The target is a bacterial YCII-related domain-containing protein: MLYIIYQEDRDEGAAEIRKQIKPAHLAYLASFESKLVLGGALLAEDGVKRTGSVLILNMGSLAEAEAFSRDEPFRKAGLFKSVKISHMRRGQWNPAAAPATAEGN

The starting binder is a nanobody of 119 residues: QVQLQESGGGLVQAGGSLRLSCAASGYPIGRLIVAWYRQAPGKEREFVAAIARVGVTVYADSVKGRFTISRDNAKNTVYLQMNSLKPEDTAVYYCAAYDLSGPPFLLYWGQGTQVTVSS

This is the structural model for those sequences.
């Protein structure tokens, strides 16, 4: 089953937390590579400043998605001011529409 | 209460190899996410490699294919095998451990070990 996790960064200190915690975050996500359908940054209008993140995960239950989110290093370090988790179903699927730039595949 | 001690640094010629060790005490290293960082003179500390609790590894692009991180739970130690060393790899190498088992998260640092690669 698919779950979307939508996360917004705290107003202050987010960049420092991201820099400090990034290796733990990357190792954590690598541990779930087979379940991570999509991971990405939310960006400000300038296309550069990070404002949060989105994950789409193939999990067995909402409880599994919630456990993943609670144990995730950025979240444990207090990076996010809000985290929303929703059960979803894949509708349209066209990854070839993503740009070849750093923002796409 | 985790204490980390790096060892295995030294002077080596370009193209050579070194193996760094990060010995942990006070907690099982297999329950931690462990990372190696390095800091060259005049530069910010940068990520090198990490190993997750389940053994999955992640590498910085600059070291991929040359460095290998590994863990020996019986010796409570994480290793960084560094092959094909370049002068650009000259830095103080730090071990860091992340304990994410409870709130709050805890981050531990070793004191560092010097690696010098001569041309």
């Amino acid at each position: 089953m698919l779950y979307i996790i939508y996360q917004e960064d705290r107003d202050e200190g987010a960049a420092e937390i991201r820099k400090q915690i990034k290796p733990a975050h990357l190792a954590y996500l690598a541990s779930f590579e087979s379940k991570l359908v999509l991971g990405g940054a939310l960006l400000a209008e300038d296309g550069v400043k990070r404002t949060g993140s989105v994950l789409i995960l193939n999990m067995g239950s909402l409880a599994e998605a919630e456990a993943f989110s609670r144990d995730e290093p950025f979240r444990k370090a207090g990076l996010f001011k809000s985290v929303k988790i929703s059960h979803m179903r894949r509708g349209q699927w066209n990854p070839a529409a993503a740009p070849a730039t750093a923002e796409g595949n | 209460q985790v204490q980390l001690q790096e060892s295995g640094g030294g002077l080596v010629q370009a193209g050579g190899s070194l193996r760094l060790s990060c010995a942990a005490s006070g907690y099982p290293i297999g329950r931690l996410i462990v990372a190696w960082y390095r800091q060259a003179p005049g530069k910010e500390r940068e990520f090198v490699a990490a190993i997750a609790r389940v053994g999955v590894t992640v590498y910085a692009d600059s070291v991929k294919g040359r460095f290998t991180i590994s863990r020996d739970n019986a010796k409570n130690t994480v290793y960084l095998q560094m092959n094909s060393l370049k002068p650009e790899d000259t830095a103080v190498y730090y071990c860091a451990a992340y304990d994410l088992s409870g709130p709050p998260f805890l981050l531990y640092w070793g004191q560092g070990t010097q690696v010098t690669v001569s041309s």

Residues are numbered sequentially along each chain, not by an antibody convention. All structures and effects on binding described here come from computed models of the complex, and none is measured.

The site comprises two helical stretches of the target, Lys19 to Ser31 and Asp71 to Ala77. The nanobody's framework meets the beginning of the first: Glu44 forms a salt bridge with target Lys19, Tyr37 hydrogen-bonds to the backbone of target Gln20, and Tyr37 and Phe47 lie against target Pro23. CDR1 and CDR2 follow this stretch from Ala24 to Ser31, while CDR3 reaches from target Gln20 and Ile21 across to Pro73, Lys76 and Ala77.

The first candidate has phenylalanine in place of Ile33, which rests on target Ala24, and glutamate in place of Pro103, which has no steady contact. This variant is predicted to be less able to bind than the starting design, which remains the running best. The model cannot place it reliably on the target. An aromatic ring may be too large for the space over Ala24, but the two mutations are not separated.

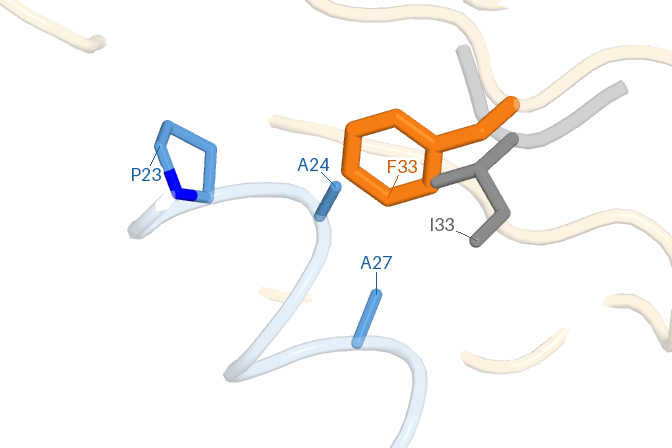
Phenylalanine in place of Ile33 is shown near target Pro23, Ala24 and Ala27, with the old side chain gray, the new one orange and target residues blue. These views use one predicted model apiece and draw its polar contacts as dashes; a bond that most other predictions lack is treated as absent in the text.

The next has glycine in place of Pro104, a CDR3 residue with no lasting hold on the target. With this mutation, the modelled target is engaged better than by the running best, and the glycine is carried forward. Gly104 only grazes target Lys76, but binder Gly102 gains a backbone hydrogen bond to that lysine. Removing the proline ring probably frees the loop to turn its backbone toward the target.

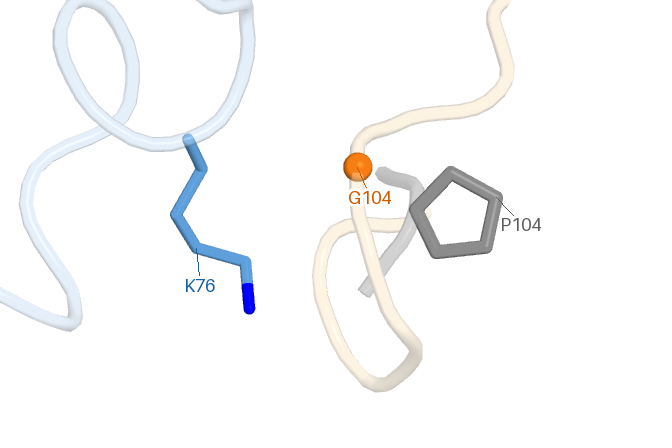
Glycine in place of Pro104 is shown with target Lys76.

To this design are added glycine in place of Thr57 in CDR2 and glutamate in place of Pro103; neither old residue has a steady partner. The complex shows improved predicted binding, and both mutations are kept. Gly57 stays clear of the target, Glu103 brushes target Lys76, and binder Val54 recovers its contact with target Ser31. A negative charge near the lysine or a suppler backbone could help, though such light contacts do not settle the cause.

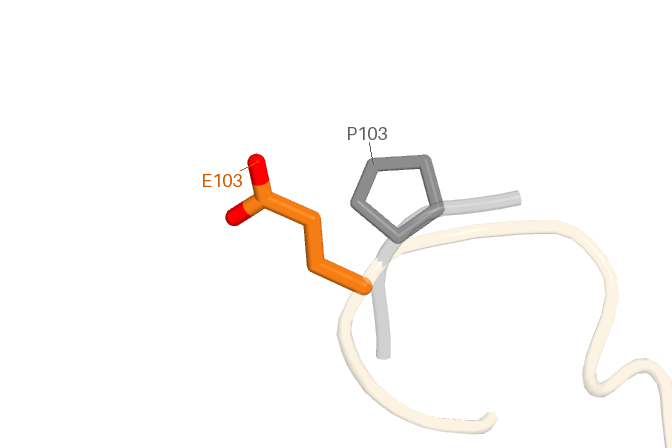
Glutamate in place of Pro103 is shown with no target residue near enough to draw.

The fourth candidate has asparagine in place of Val54, which touches target Ser31, and leucine in place of Phe105, which lies against target Gln20, Ile21 and Ala77. The pair greatly improves computed binding and gives the new running best. Asn54 still meets Ser31. Leu105 keeps Ile21 and Ala77 and trades Gln20 for target Pro73 and Lys76, while binder Tyr37 regains its hydrogen bond to Gln20 and binder Tyr98 loses a contact with target Pro23. Leucine may fit between the two helical stretches better than a flat ring does, although the asparagine could share the credit.

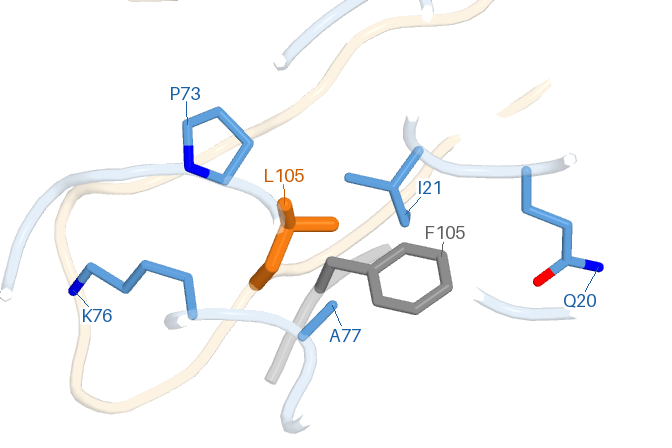
Leucine in place of Phe105 is shown among target Gln20, Ile21, Pro73, Lys76 and Ala77.

Next come isoleucine in place of Val58, which covers target Leu26 and Ala27, and tyrosine in place of Leu100, which touches target Pro73 and Lys76 and makes a backbone hydrogen bond to the lysine. The modelled interface is much less stable, and neither is kept. Ile58 has the same partners as valine. Tyr100 holds on to Lys76 but leaves Pro73 for target Tyr28 and Asp71, and binder Ala50 parts from target Pro23. The longer side chain may fit poorly over Pro73.

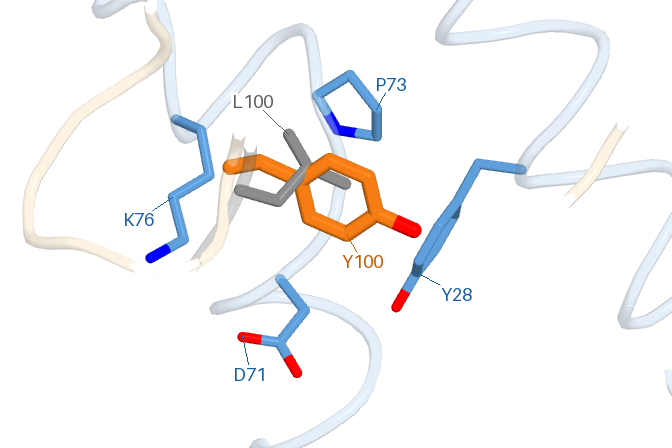
Tyrosine in place of Leu100 is shown with target Tyr28, Asp71, Pro73 and Lys76.

The sixth candidate has aspartate in place of Gly102, whose backbone hydrogen-bonds to target Lys76. This variant is expected to leave the binder far less able to bind, and it is set aside. The hydrogen bond disappears, and Asp102 hardly reaches the lysine despite their opposite charges. The bond probably depends on a backbone shape that glycine adopts more easily.

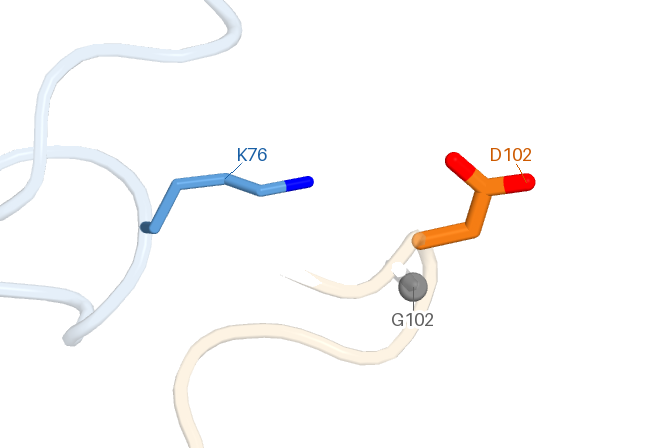
Aspartate in place of Gly102 is shown with target Lys76.

Another candidate combines phenylalanine in place of Leu100, the partner of target Pro73 and Lys76, with lysine in place of Gly104, which skims Lys76. In the prediction, the target is engaged far worse than by the running best. Phe100 keeps the leucine's contacts and adds target Ala24, but binder Leu105 loses Pro73, and Lys104 finds no steady partner. The ring may displace Leu105, or the new positive charge may be unwelcome near Lys76.

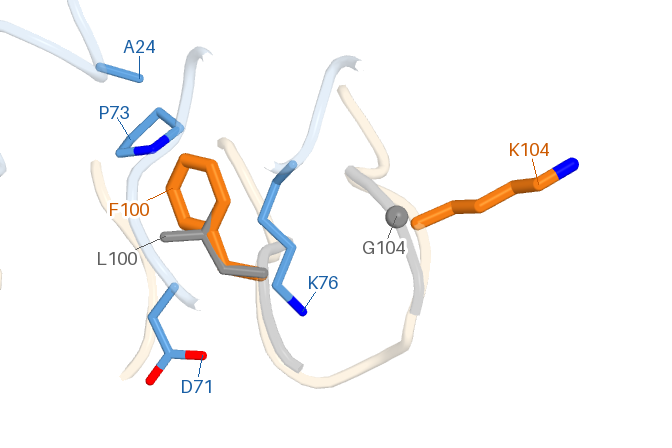
Phenylalanine in place of Leu100 and lysine in place of Gly104 are shown with target Ala24, Asp71, Pro73 and Lys76.

The eighth has isoleucine in place of Ala52, which sits against target Ala27, and tyrosine in place of Glu103, at the edge of target Lys76. Following these mutations, predicted binding is severely impaired, and no dependable arrangement of the complex emerges. Two alanines in contact leave little room, so crowding by isoleucine is plausible, though the tyrosine may also contribute.

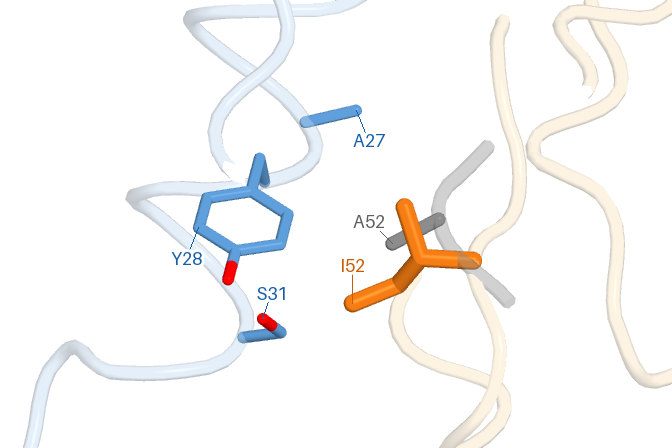
Isoleucine in place of Ala52 is shown with target Ala27, Tyr28 and Ser31.

Valine then returns in place of Asn54, beside target Ser31, together with aspartate in place of Leu105, which touches target Ile21, Pro73, Lys76 and Ala77. The combination greatly weakens computed binding. Val54 still meets Ser31, but Asp105 has no stable contact. Binder Leu106 picks up Ala77, while binder Tyr37 and Gly102 lose their hydrogen bonds and Ala50 leaves target Pro23. Since valine served in earlier running bests, the likelier cause is a charged group, costly to strip of water, facing a largely nonpolar patch.

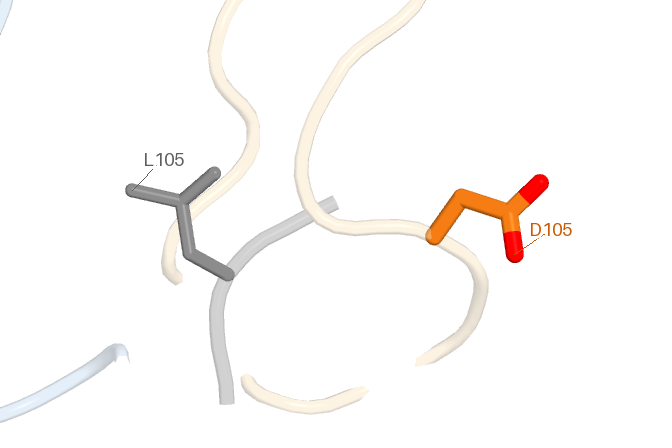
Aspartate in place of Leu105 is shown with the old binder laid onto the new pose and no target residue near enough to draw.

The tenth candidate has arginine in place of Asn54, next to target Ser31, and alanine in place of Tyr98, which hydrogen-bonds to the backbone of target Gln20 and covers Ile21 and Ala24. The resulting interface is predicted to be far less stable. Arg54 makes only glancing contact with target Ser31 and Phe32, and Ala98 with Ala24. Losing both the tyrosine's ring and its hydroxyl is a likely cost, although the arginine's share is unknown.

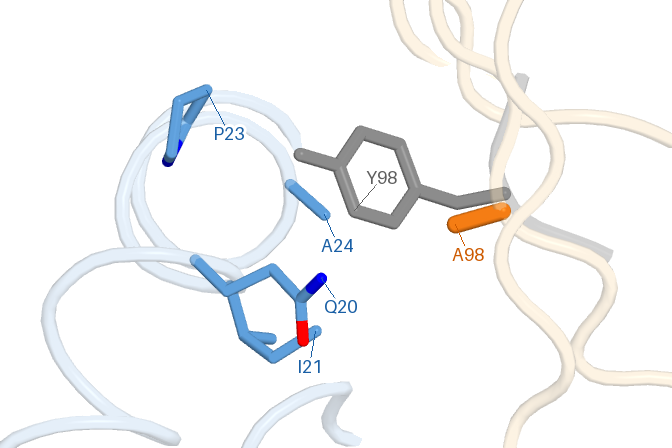
Alanine in place of Tyr98 is shown with target Gln20, Ile21, Pro23 and Ala24.

The next pairs alanine in place of Gly104, lightly touching target Lys76, with isoleucine in place of Leu105, which bridges the two helical stretches. The variant is modelled as less able to bind and is not retained. Ile105 keeps all of leucine's partners, Ala104 has no steady one, and binder Ile33, Phe47 and Tyr98 gain contacts. The contacts do not readily explain the decline; side-chain branching or reduced loop freedom may matter.

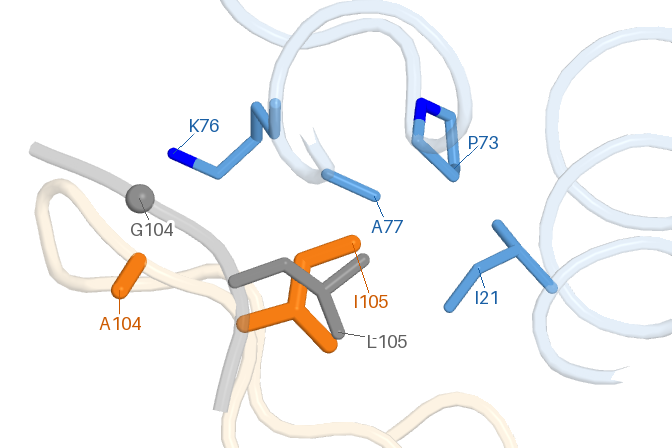
Isoleucine in place of Leu105 and alanine in place of Gly104 are shown with target Ile21, Pro73, Lys76 and Ala77.

The twelfth has serine in place of Ala52, opposite target Ala27. The target is predicted to be engaged about as well as by the running best, which keeps its alanine. Ser52 preserves the Ala27 contact, and binder Val56 takes over target Ser31 from Asn54. Small size seems to matter more here than strictly nonpolar character.

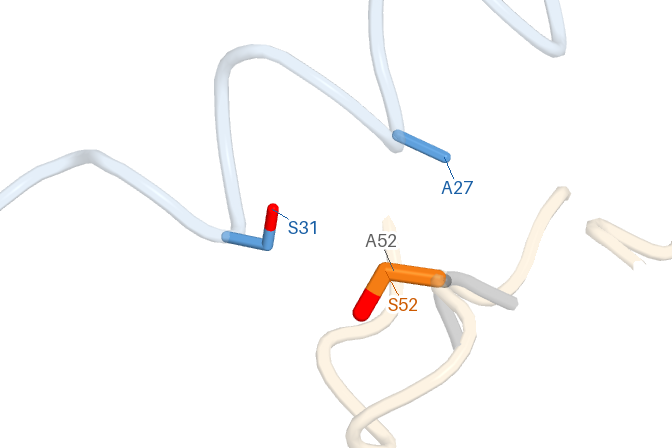
Serine in place of Ala52 is shown with target Ala27 and Ser31.

Lysine in place of Ala50, which rests on target Pro23, is then paired with glutamine in place of Glu103, which brushes target Lys76. The complex shows greatly impaired computed binding, and its geometry is uncertain. A long, charged side chain probably cannot fit where a methyl group meets the helix, though removing the glutamate's charge may add to the loss.

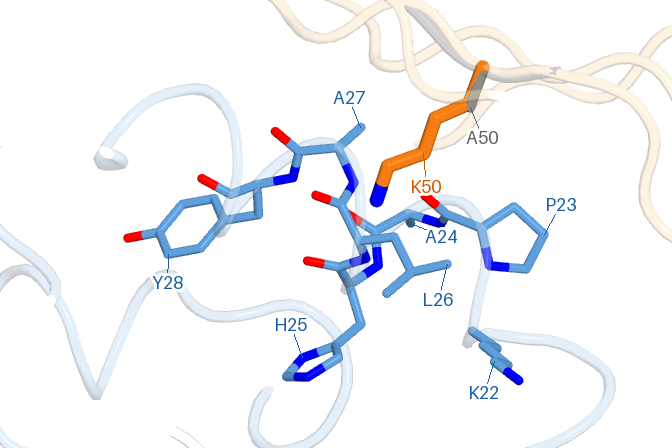
Lysine in place of Ala50 is shown beside target Lys22 through Tyr28, with the variant laid onto the earlier design's pose.

The fourteenth candidate has tyrosine in place of Arg53, the CDR2 residue that forms a salt bridge with target Asp71. This single mutation sharply reduces predicted binding. Tyr53 makes a backbone hydrogen bond to target Ser31 and binder Ile33 gains target Ala27, but the salt bridge is gone. The charge pair, which ties CDR2 to the second helical stretch, appears to be worth more than these replacements.

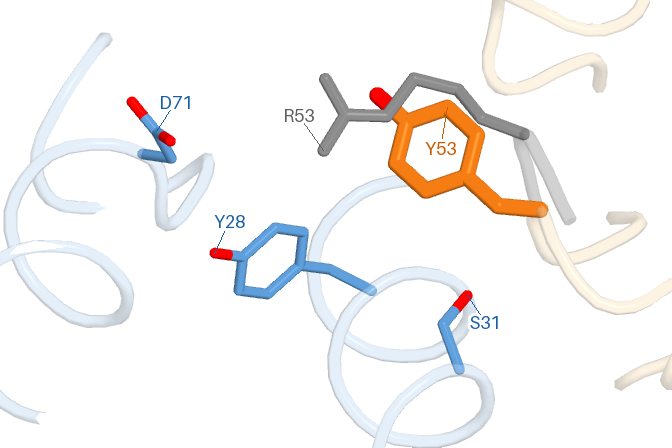
Tyrosine in place of Arg53 is shown with target Tyr28, Ser31 and Asp71.

Aspartate in place of Leu100 alters the side chain lying over target Pro73 and Lys76. The modelled interface is much less stable. The backbone hydrogen bond to Lys76 survives, but the packing against both residues is lost, which suggests that leucine's nonpolar surface matters in its own right. Nearby target Asp71 may also repel the new carboxylate.

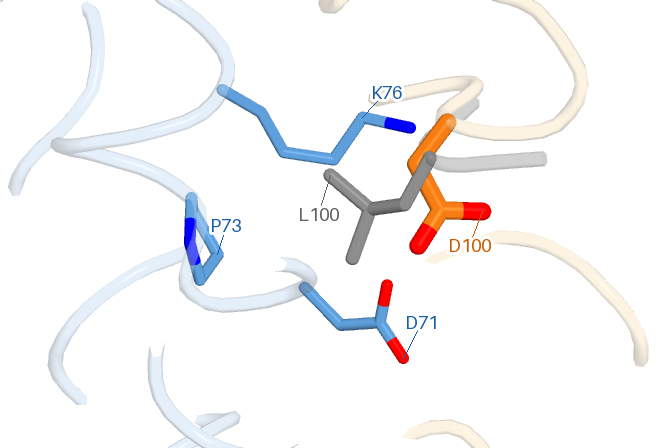
Aspartate in place of Leu100 is shown with target Asp71, Pro73 and Lys76.

The sixteenth candidate has tryptophan in place of Tyr98, the partner of target Gln20, Ile21 and Ala24, and glycine in place of Ser101, which just reaches target Lys76. This binder is expected to be far less able to bind. Trp98 retains only Ala24. Binder Leu100 gains target Tyr28 and Gly104 gains a backbone hydrogen bond to Lys76, but binder Tyr37 loses Gln20, and both Tyr37 and Ala50 lose target Pro23. The larger ring may lever the framework away from the helix, though the added glycine could also reshape the loop.

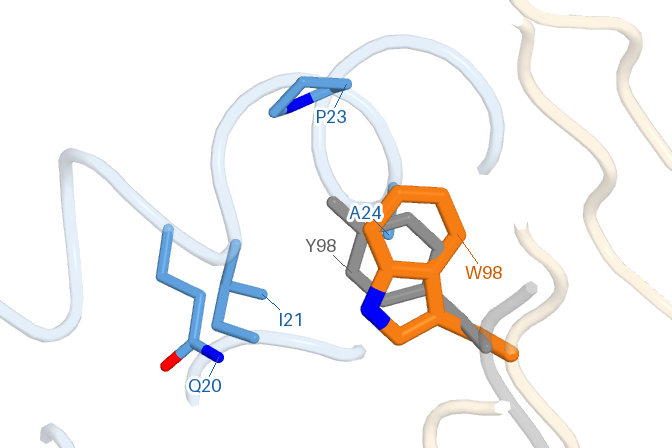
Tryptophan in place of Tyr98 is shown with target Gln20, Ile21, Pro23 and Ala24.

In CDR2, tyrosine in place of Ala50, over target Pro23, accompanies tryptophan in place of Val58, over target Leu26 and Ala27. With both present, the modelled target is engaged far worse than by the running best. Tyr50 spreads across Pro23, Leu26 and Ala27, while Trp58 has no lasting contact. Binder Asn54 gains a hydrogen bond to the backbone of target Ala30, but Val56 loses that residue, Tyr37 its bond to target Gln20, and Tyr98 its contact with target Ile21. The added bulk probably shifts the binder along the site.

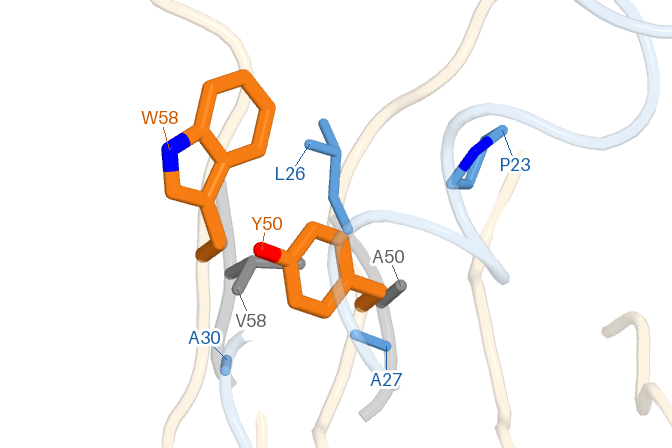
Tyrosine in place of Ala50 and tryptophan in place of Val58 are shown with target Pro23, Leu26, Ala27 and Ala30.

The eighteenth candidate has arginine in place of Leu100, against target Pro73 and Lys76, and glutamate in place of Gly104, at the fringe of Lys76. Following these mutations, predicted binding is greatly impaired. Arg100 keeps the old contacts and adds target Tyr28, while Glu104 forms no steady pairing with the lysine. The contacts alone explain little; partial burial of arginine's charge or loss of the flexible glycine could be responsible.

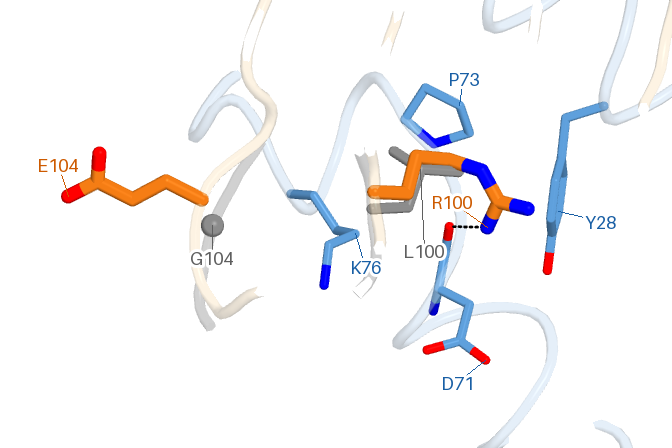
Arginine in place of Leu100 and glutamate in place of Gly104 are shown with target Tyr28, Asp71, Pro73 and Lys76.

The best of the series is the fourth candidate, which differs from the start by Asn54, Gly57, Glu103, Gly104 and Leu105. Its interface is modelled with confidence, and it is predicted to bind far better than the starting design. Its sequence is: QVQLQESGGGLVQAGGSLRLSCAASGYPIGRLIVAWYRQAPGKEREFVAAIARNGVGVYADSVKGRFTISRDNAKNTVYLQMNSLKPEDTAVYYCAAYDLSGEGLLLYWGQGTQVTVSS

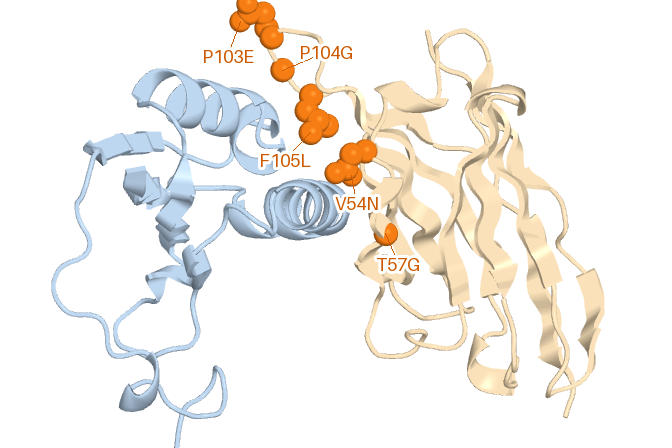
The whole final complex is shown with the target pale blue, the binder pale orange and the side chains that differ from the start as orange spheres.

The predictions favor a binder that spans both helical stretches with closely fitting, mostly nonpolar side chains. In CDR3 they favor leucine at 100 over target Pro73 and Lys76, leucine at 105 reaching from those residues to Ile21 and Ala77, and tyrosine at 98 for its ring and its hydrogen bond to target Gln20. Glycines at binder positions 102 and 104 appear to let the loop's backbone meet Lys76. In CDR2 they favor alanine at 50, alanine or serine at 52, valine at 58, and arginine at 53 to pair with target Asp71. Binder Ile33, Tyr37, Glu44 and Phe47 complete the hold on the first helix.

The changes to avoid, on these predictions, are charge at binder positions 100 and 105, aromatic rings at 100, loss of Arg53, Tyr98 or either loop glycine, and extra bulk at 33, 50, 52 and 58. The evidence is most direct for Arg53, Leu100 and Gly102, each changed alone, while the other cautions rest on paired mutations. On this surface, a larger side chain that reaches more target residues often comes with lost contacts elsewhere and weaker predicted binding.